User: The target is a diadenosine tetraphosphate (Ap4A) hydrolase from Lactobacillaceae. The site mixes exposed greasy side chains with charged and polar groups, so how does a minibinder cover the former without stranding the latter away from water?

Target: MEKAACVFCQRKNIKIVLENELAVAFWDSHPVNKGHLLIIPKAHKVTYFDLSDAELLAINALSRQGKALIDQTFSPAGYNVGFNVGHYGGQTVMHCHCHLIPRYIDDDPHPAGGIRKLLPNGGEI

Starting binder: MSLFSFFSKQFEEFLAHFNPKLLERLSGDEALKEMLELLRRFIPGATMKVSEEFVTFFDANGEPIAAMSKSTFKRYAEEIRRARQ

This is the structural model for those sequences.
């Protein structure tokens, strides 16, 4: 189901770069690194936990295609892949979106820990 | 603003003149040469990388202009041509 107030449901303003039956992917308009890709269900689902199994598989398929496209275009050195869930998980658009974030040599002087660095002491390993 | 959130005017001109049926021919050297020559008419010095699934376009400085699946590229080319009819 589409929702008229949702910016991700307003597909006319999104340049889709990858698509399958249940999902689309497009470049983040405010990327944290070049090649930052967003992958969303076509139906308006609020969080990762609201996805059907079919939607989850469709998003996963586009994440793999997205990696291949980004590898070919930007040649990154690594990736972070994930979802923010709910306000306190950092979600700001209430239409579920997977972040596929390419990482580059020296974009962080201390890369170890990755997603663990979301909290003050999370990057210590 | 993302690098690929919007097409530049020059890239839109390329799309408007591009025949999407060229992508249906297998990766023949003549089809790729024709596509590159057209691209360079609107974006001098541009290059491209065409793989089995994707098309990626670069400006004269090697910076990516656009990157997407072939099916998505074909759809945009068709849409822009129709919008200019």
């Amino acid at each position: 189901m589409e929702k008229a107030a949702c910016v991700f449901c307003q597909r006319k303003n999104i340049k889709i770069v990858l698509e399958n039956e249940l999902a689309v992917a497009f470049w983040d308009s405010h990327p944290v690194n070049k090649g930052h890709l967003l992958i969303i269900p076509k139906a308006h689902k609020v969080t990762y936990f609201d996805l059907s199994d079919a939607e989850l598989l469709a998003i996963n398929a586009l994440s793999r295609q997205g990696k291949a496209l980004i590898d070919q275009t930007f040649s990154p050195a690594g990736y972070n892949v994930g979802f923010n869930v709910g306000h306190y998980g950092g979600q700001t658009v209430m239409h579920c979106h997977c972040h596929l974030i390419p990482r580059y040599i020296d974009d962080d002087p201390h890369p170890a820990g990755g997603i663990r660095k979301l909290l003050p002491n999370g990057g210590e390993i | 603003m993302s690098l690929f959130s919007f097409f530049s005017k020059q890239f839109e001109e390329f799309l408007a003149h591009f025949n999407p049926k060229l992508l249906e021919r297998l990766s023949g050297d003549e089809a790729l040469k024709e596509m590159l020559e057209l691209l360079r008419r609107f974006i001098p010095g541009a290059t491209m990388k065409v793989s089995e699934e994707f098309v990626t376009f670069f400006d004269a400085n090697g910076e990516p202009i656009a990157a997407m699946s072939k099916s998505t590229f074909k759809r945009y080319a068709e849409e822009i041509r129709r919008a200019r009819q």

Model: We can compare each design with the reference, the best binder so far. All structures and outcomes here are computed, and none has been checked by experiment. Swapped residues belong to the binder, and the partners they touch belong to the target.

User: Lys49 and Ser51 touch target Gln72, Glu53 hydrogen-bonds to Gln65, and Ser69 pairs backbones with Val17. Rate Lys49→Gln, Ser51→Leu, Glu53→Tyr and Ser69→Leu together: helps, hurts, or neutral?

Model: Hurts badly in the prediction, leaving no reliable pose. Lost hydrogen bonds may contribute, but no single swap can be blamed.

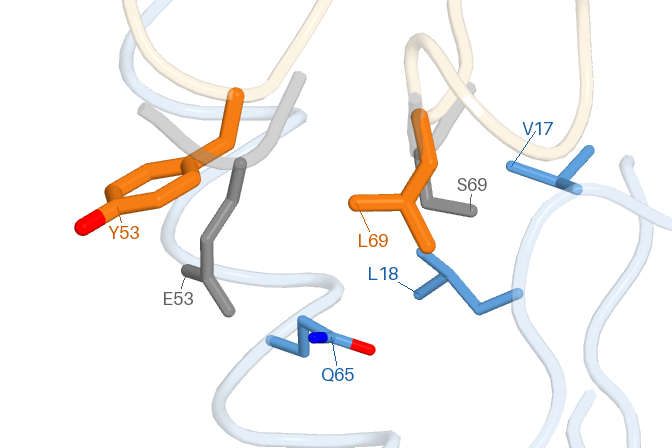
Ser69→Leu and Glu53→Tyr near target Val17, Leu18 and Gln65, with old side chains gray, new ones orange and target residues blue. Only one of the repeated predictions is pictured each time, with dashes for its possible hydrogen bonds; the discussion ignores those that don't recur across predictions.

User: Tyr76 lies against target Lys15 and hydrogen-bonds to the Ile16 backbone. Does Tyr76→Arg improve binding?

Model: No, predicted binding worsens. Arginine gives up both contacts and brings a positive charge near Lys15, probably causing repulsion.

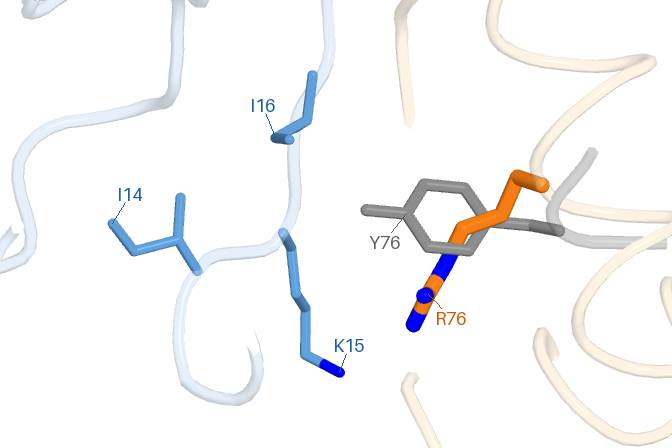
Tyr76→Arg beside target Lys15 and Ile16.

User: Pro64 rests on target Thr73 and Phe74. Rank Pro64→Ser against the reference: which binds more strongly?

Model: The reference, as modelled. Serine keeps only Phe74, and binder Lys49 leaves Gln72, although binder Phe6 gains contacts. Less nonpolar cover on the target helix may explain it.

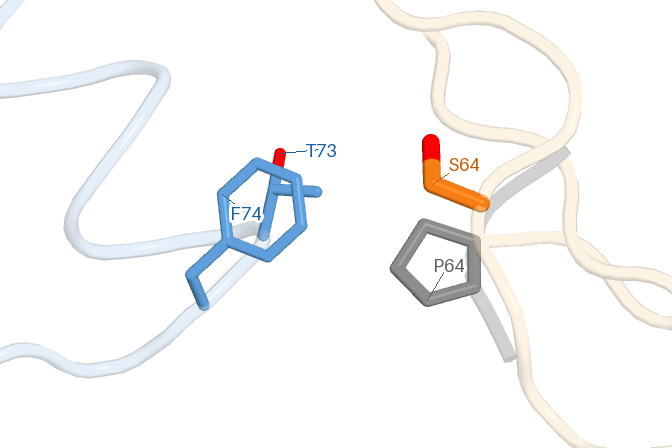
Pro64→Ser beside target Thr73 and Phe74.

User: Phe4 touches target Trp27 and Phe74; Phe54 touches Leu18, Gln65, Ala68, Leu69 and Gln72; Ser69 and Thr72 meet Val17. Is the design with Phe4→Leu, Phe54→Ile, Ser69→Tyr and Thr72→Trp a weaker or stronger partner?

Model: Much weaker, it appears, with no dependable complex predicted. Two large rings might crowd the target strand, though neither swap is isolated.

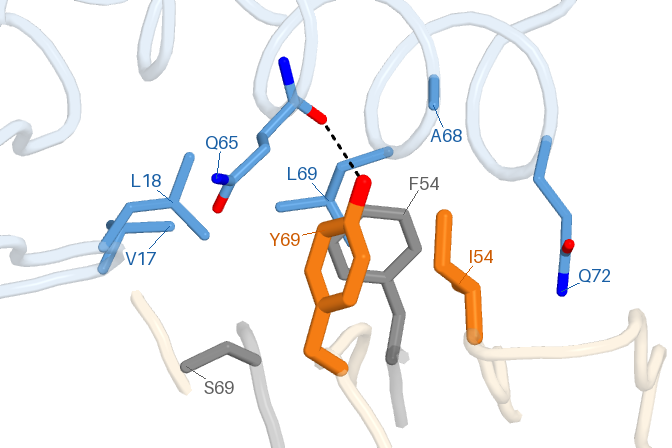
Phe54→Ile and Ser69→Tyr near target Val17, Leu18 and Leu69.

User: Would Phe54→Ala alone, at that same patch, improve our hit?

Model: No, a major predicted setback, with the binder's placement uncertain. A methyl group is probably too small to cover the patch.

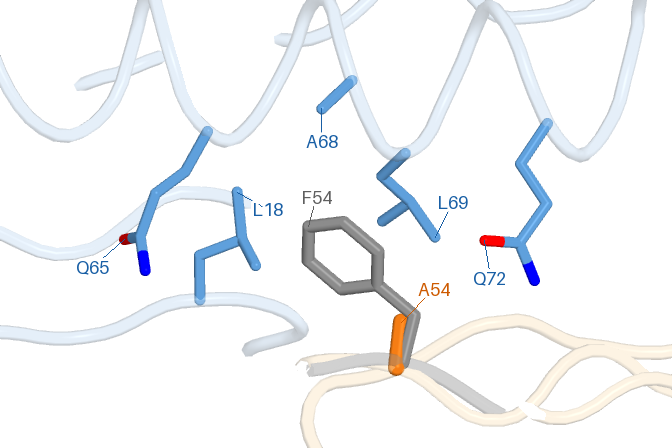
Phe54→Ala, overlaid on the reference pose, near target Leu18, Ala68 and Leu69.

User: Rate Phe54→Ile alone: helps, hurts, or neutral?

Model: Helps, by the prediction, and this design becomes the reference. Isoleucine touches only target Leu69 and Gln72, so contacts don't explain the gain. Its branched, greasy side chain may suit the binder strand.

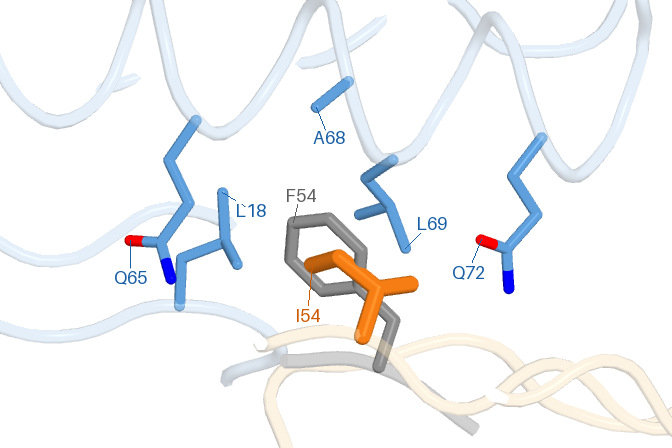
Phe54→Ile near target Leu18, Leu69 and Gln72.

User: Now Leu3 touches target Trp27 and Phe74, Phe4 touches Trp27 and Ser29, and Phe6 touches Asn13. Does combining Leu3→Tyr, Phe4→His, Phe6→Trp and Ile54→Gln improve binding?

Model: No, computed binding is far worse. Tyr3 loses Phe74, His4 only grazes Trp27, and Trp6 adds Lys15. Gln54 contacts Ala68 and hydrogen-bonds to the Gln65 and Leu69 backbones. The new bonds perhaps cannot repay the lost hydrophobic burial.

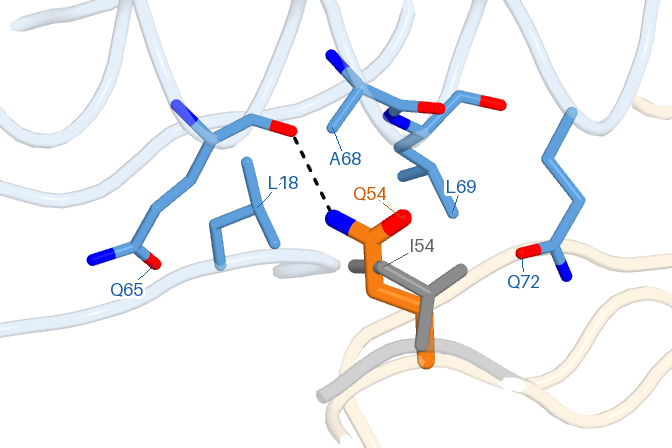
Ile54→Gln near target Gln65, Ala68 and Leu69.

User: Phe7 and Tyr76 touch target Lys15, Lys49 meets Gln72, and Ser69 pairs with Val17. Rank Phe7→Leu, Lys49→Ala, Ser69→Thr and Tyr76→Arg together against the reference.

Model: The reference is predicted to bind far more strongly, and the variant finds no clear pose. Arg76 already hurts alone, so it likely contributes.

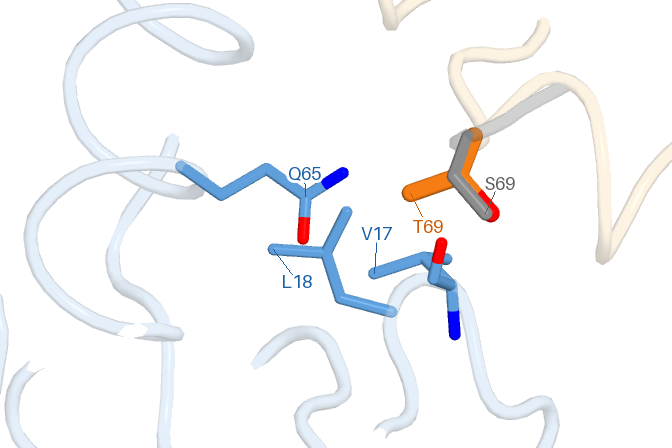
Ser69→Thr, overlaid on the reference pose, near target Val17, Leu18 and Gln65.

User: Is the Phe7→Trp design, with a larger ring beside target Lys15, a weaker or stronger partner?

Model: Apparently neither, in the model. Tryptophan also lies against Lys15, suggesting either ring serves. Phe7 stays.

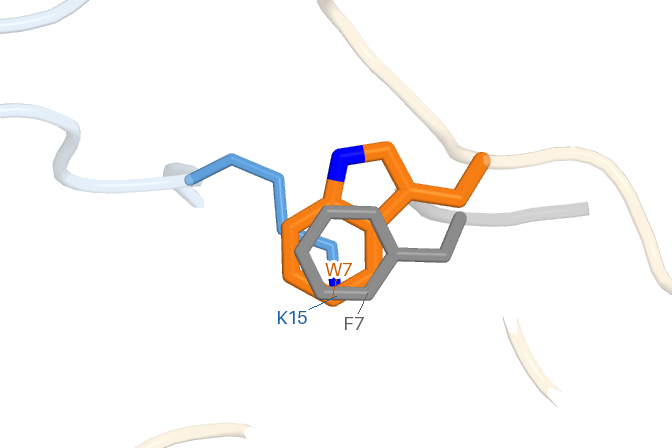
Phe7→Trp beside target Lys15.

User: Met68 sits against target Val17. Would Met68→Lys improve our hit?

Model: No, a severe predicted setback, without a trustworthy pose. This strand position probably cannot accommodate a charge beside valine.

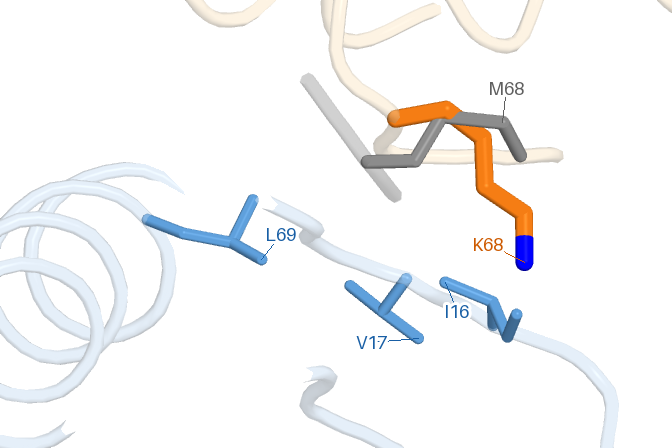
Met68→Lys near target Ile16, Val17 and Leu69.

User: Phe6 touches target Asn13, Pro64 touches Thr73 and Phe74, Ala67 touches Leu69 and Thr73, and Arg75 forms a salt bridge with Glu19. Rate Phe6→His, Pro64→Val, Ala67→Val and Arg75→Lys together.

Model: They hurt greatly, and no convincing complex is predicted. Valine might overfill the space at binder position 67, but the swaps cannot be separated.

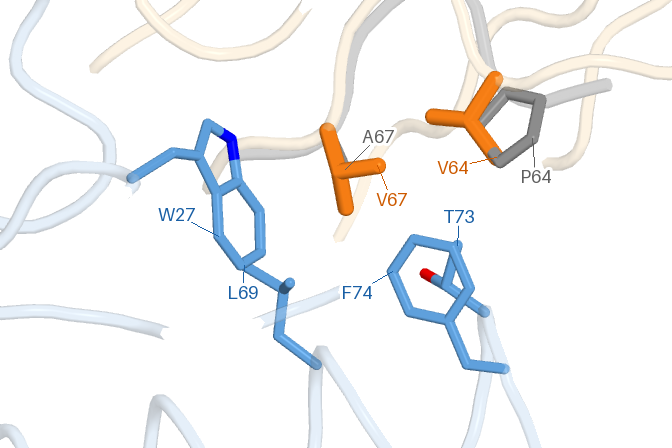
Ala67→Val and Pro64→Val near target Trp27, Leu69, Thr73 and Phe74.

User: Does Tyr76→Ile, replacing the residue that meets target Lys15 and Ile16, improve binding?

Model: No, modelled binding is much worse and the pose is unresolved. Like arginine, isoleucine lacks the ring and hydroxyl, which suggests this site favors them.

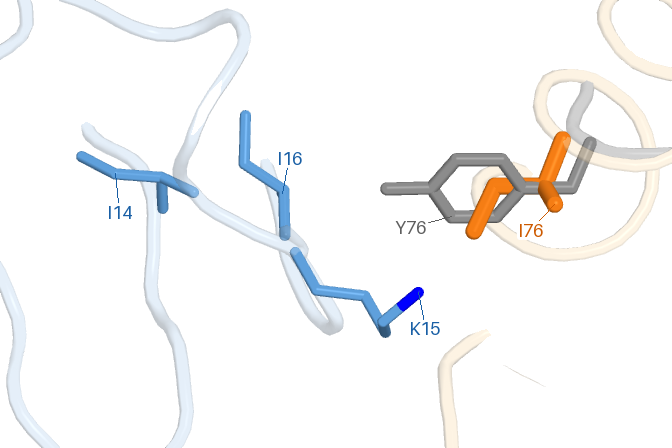
Tyr76→Ile beside target Ile14, Lys15 and Ile16.

User: Leu3 and Phe4 both touch target Trp27, Ile54 touches Leu69 and Gln72, and Thr72 touches Val17. Rank Leu3→Asn, Phe4→Leu, Ile54→Phe and Thr72→Met together against the reference.

Model: The variant appears far stronger in the prediction and becomes the reference. Asn3 has no lasting contact, Leu4 covers Trp27 and Phe74, Phe54 regains Leu18, Gln65 and Ala68, and Met72 spans Ile16 and Val17. Binder Ala67 also gains a backbone hydrogen bond to Trp27. Broader nonpolar cover is plausible, but the credit belongs to the set, especially as isoleucine beats phenylalanine at 54 in the starting binder.

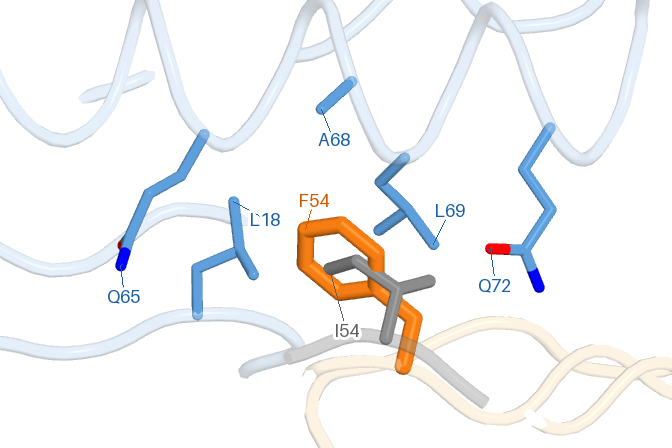
Ile54→Phe near target Leu18, Gln65, Ala68 and Leu69.

User: Leu23, in a binder helix, has no stable target contact. Is the Leu23→Val design a weaker or stronger partner?

Model: Neither, as computed. Valine makes no lasting contact either, presumably because it lies outside the interface. Leu23 stays.

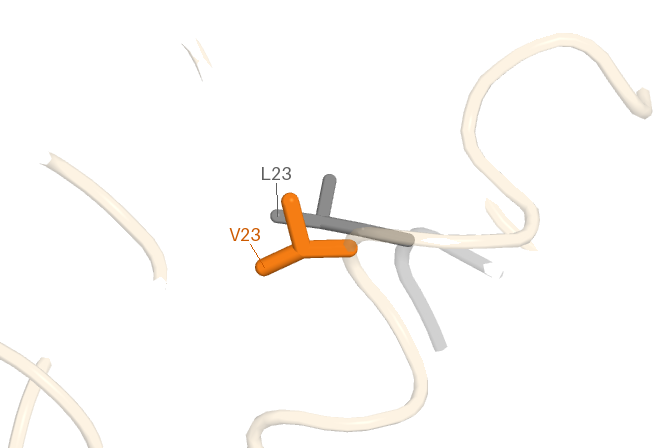
Leu23→Val, with no target residue near enough to draw.

User: Phe58 touches target Thr73 and Met72 touches Ile16 and Val17, while Asn61 and Ile80 have no regular partner. Would Phe58→Tyr, Asn61→Asp, Met72→Lys and Ile80→Tyr improve our hit?

Model: No, it's a lateral change in the prediction, so the reference stands. Tyr58 only brushes the target, Asp61 stays free, and Tyr80 hydrogen-bonds to Lys15. Lys72 keeps methionine's contacts and pairs with Glu19, while binder Arg75 loses that salt bridge. Gains and losses may cancel.

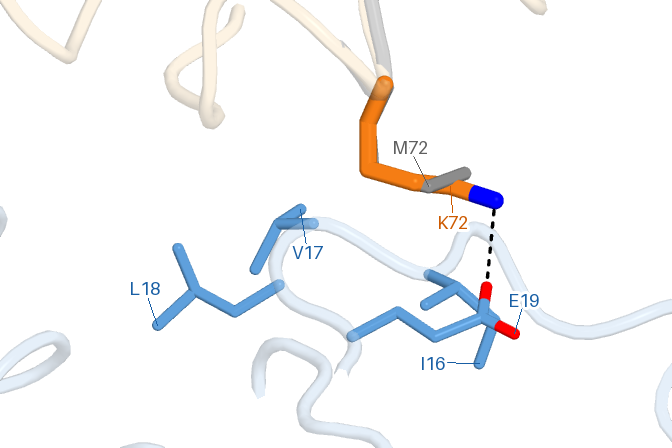
Met72→Lys near target Ile16, Val17 and Glu19.

User: Leu4 covers target Trp27 and Phe74, Ser5 touches Ser29, Glu53 skims Gln65, and Arg75 pairs with Glu19. Rate Leu4→Phe, Ser5→Arg, Glu53→Arg and Arg75→Ala together.

Model: They hurt predicted binding. Phe4 keeps both partners, Arg5 makes only glancing contacts, Arg53 rests on Gln65, and Ala75 holds nothing. The lost salt bridge is one possible cause.

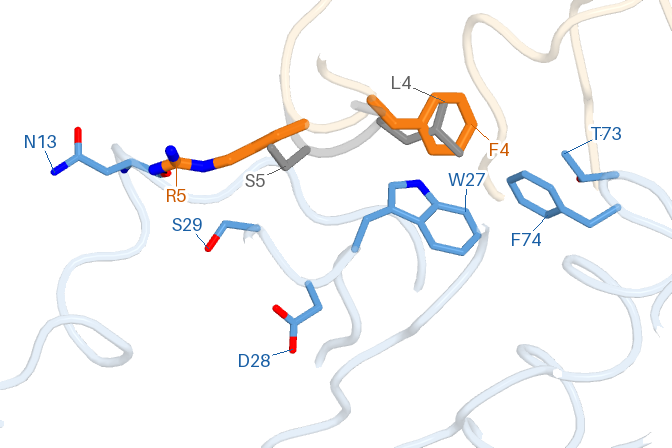
Leu4→Phe and Ser5→Arg near target Trp27, Ser29 and Phe74.

User: Pro64 still rests on target Thr73 and Phe74. Does Pro64→Val improve binding?

Model: No, it's predicted to be roughly neutral, and proline stays. Unlike serine, valine keeps both contacts, so a compact nonpolar side chain seems sufficient.

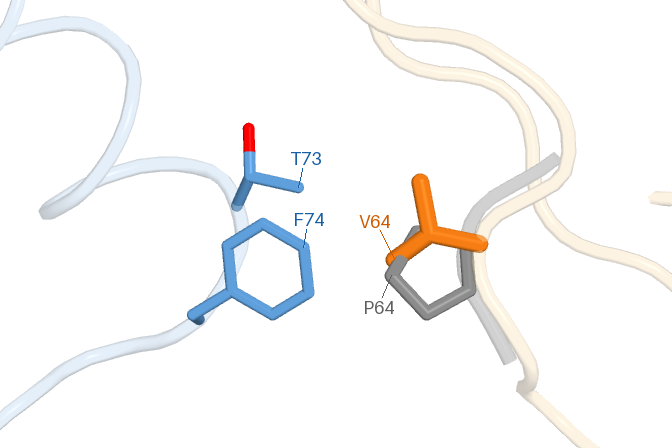
Pro64→Val beside target Thr73 and Phe74.

User: Met1 touches target Pro31, Asn33 and Lys34, Ala67 meets Trp27, and Met68 and Met72 share Val17. Rank Met1→Val, Ala67→Asp, Met68→Gln and Met72→Val together against the reference.

Model: The reference is expected to bind far more strongly, and the variant cannot be placed reliably. Polar groups facing a greasy surface may be responsible, though no swap is isolated.

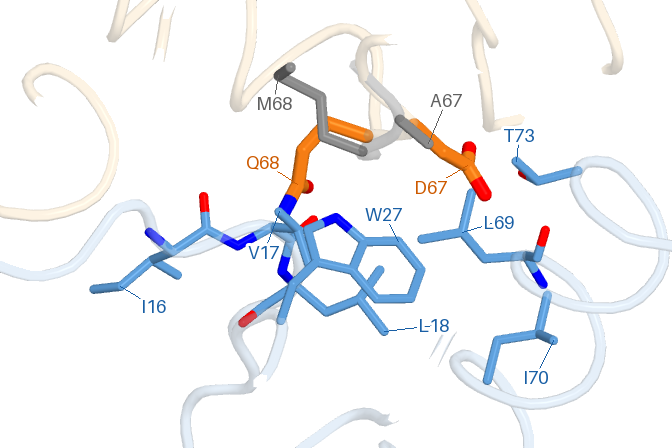
Ala67→Asp and Met68→Gln, overlaid on the reference pose, near target Val17, Trp27 and Leu69.

User: Which design is best overall, and what does this target want?

Model: The best carries Leu3→Asn, Phe4→Leu and Thr72→Met, with Phe54 restored, and is predicted to bind far better than the start.

Its sequence: MSNLSFFSKQFEEFLAHFNPKLLERLSGDEALKEMLELLRRFIPGATMKVSEEFVTFFDANGEPIAAMSKSMFKRYAEEIRRARQ

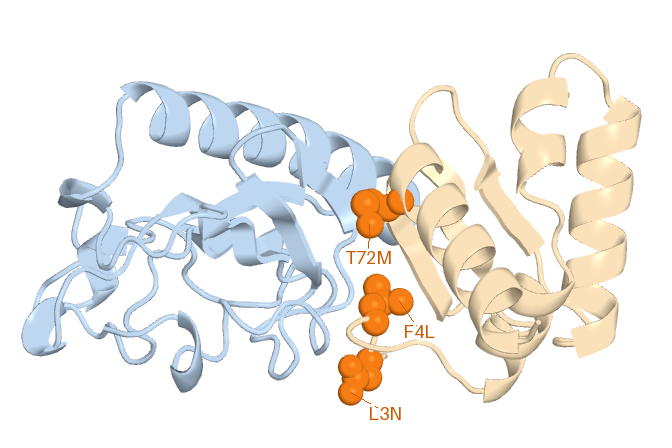
The final complex, with the target pale blue, the binder pale orange and side chains that differ from the start as orange spheres.

The predictions favor a hydrophobic center with polar anchors around it. On the binder, that means phenylalanine or isoleucine at 54 against target Leu69, leucine or phenylalanine at 4 against Trp27 and Phe74, and proline or valine at 64. Along target Val17, they favor binder Met68, a long side chain at 72 and backbone pairing through Ser69. The anchors include binder Tyr76 bonding to the Ile16 backbone, Ser51 and Thr56 bonding to Gln72, and a positive charge near target Glu19.

They disfavor alanine at binder position 54, lysine at 68, serine at 64, and arginine or isoleucine at 76. Glutamine at 54 and larger residues at 67 or 69 also look risky, though that evidence comes only from combined swaps.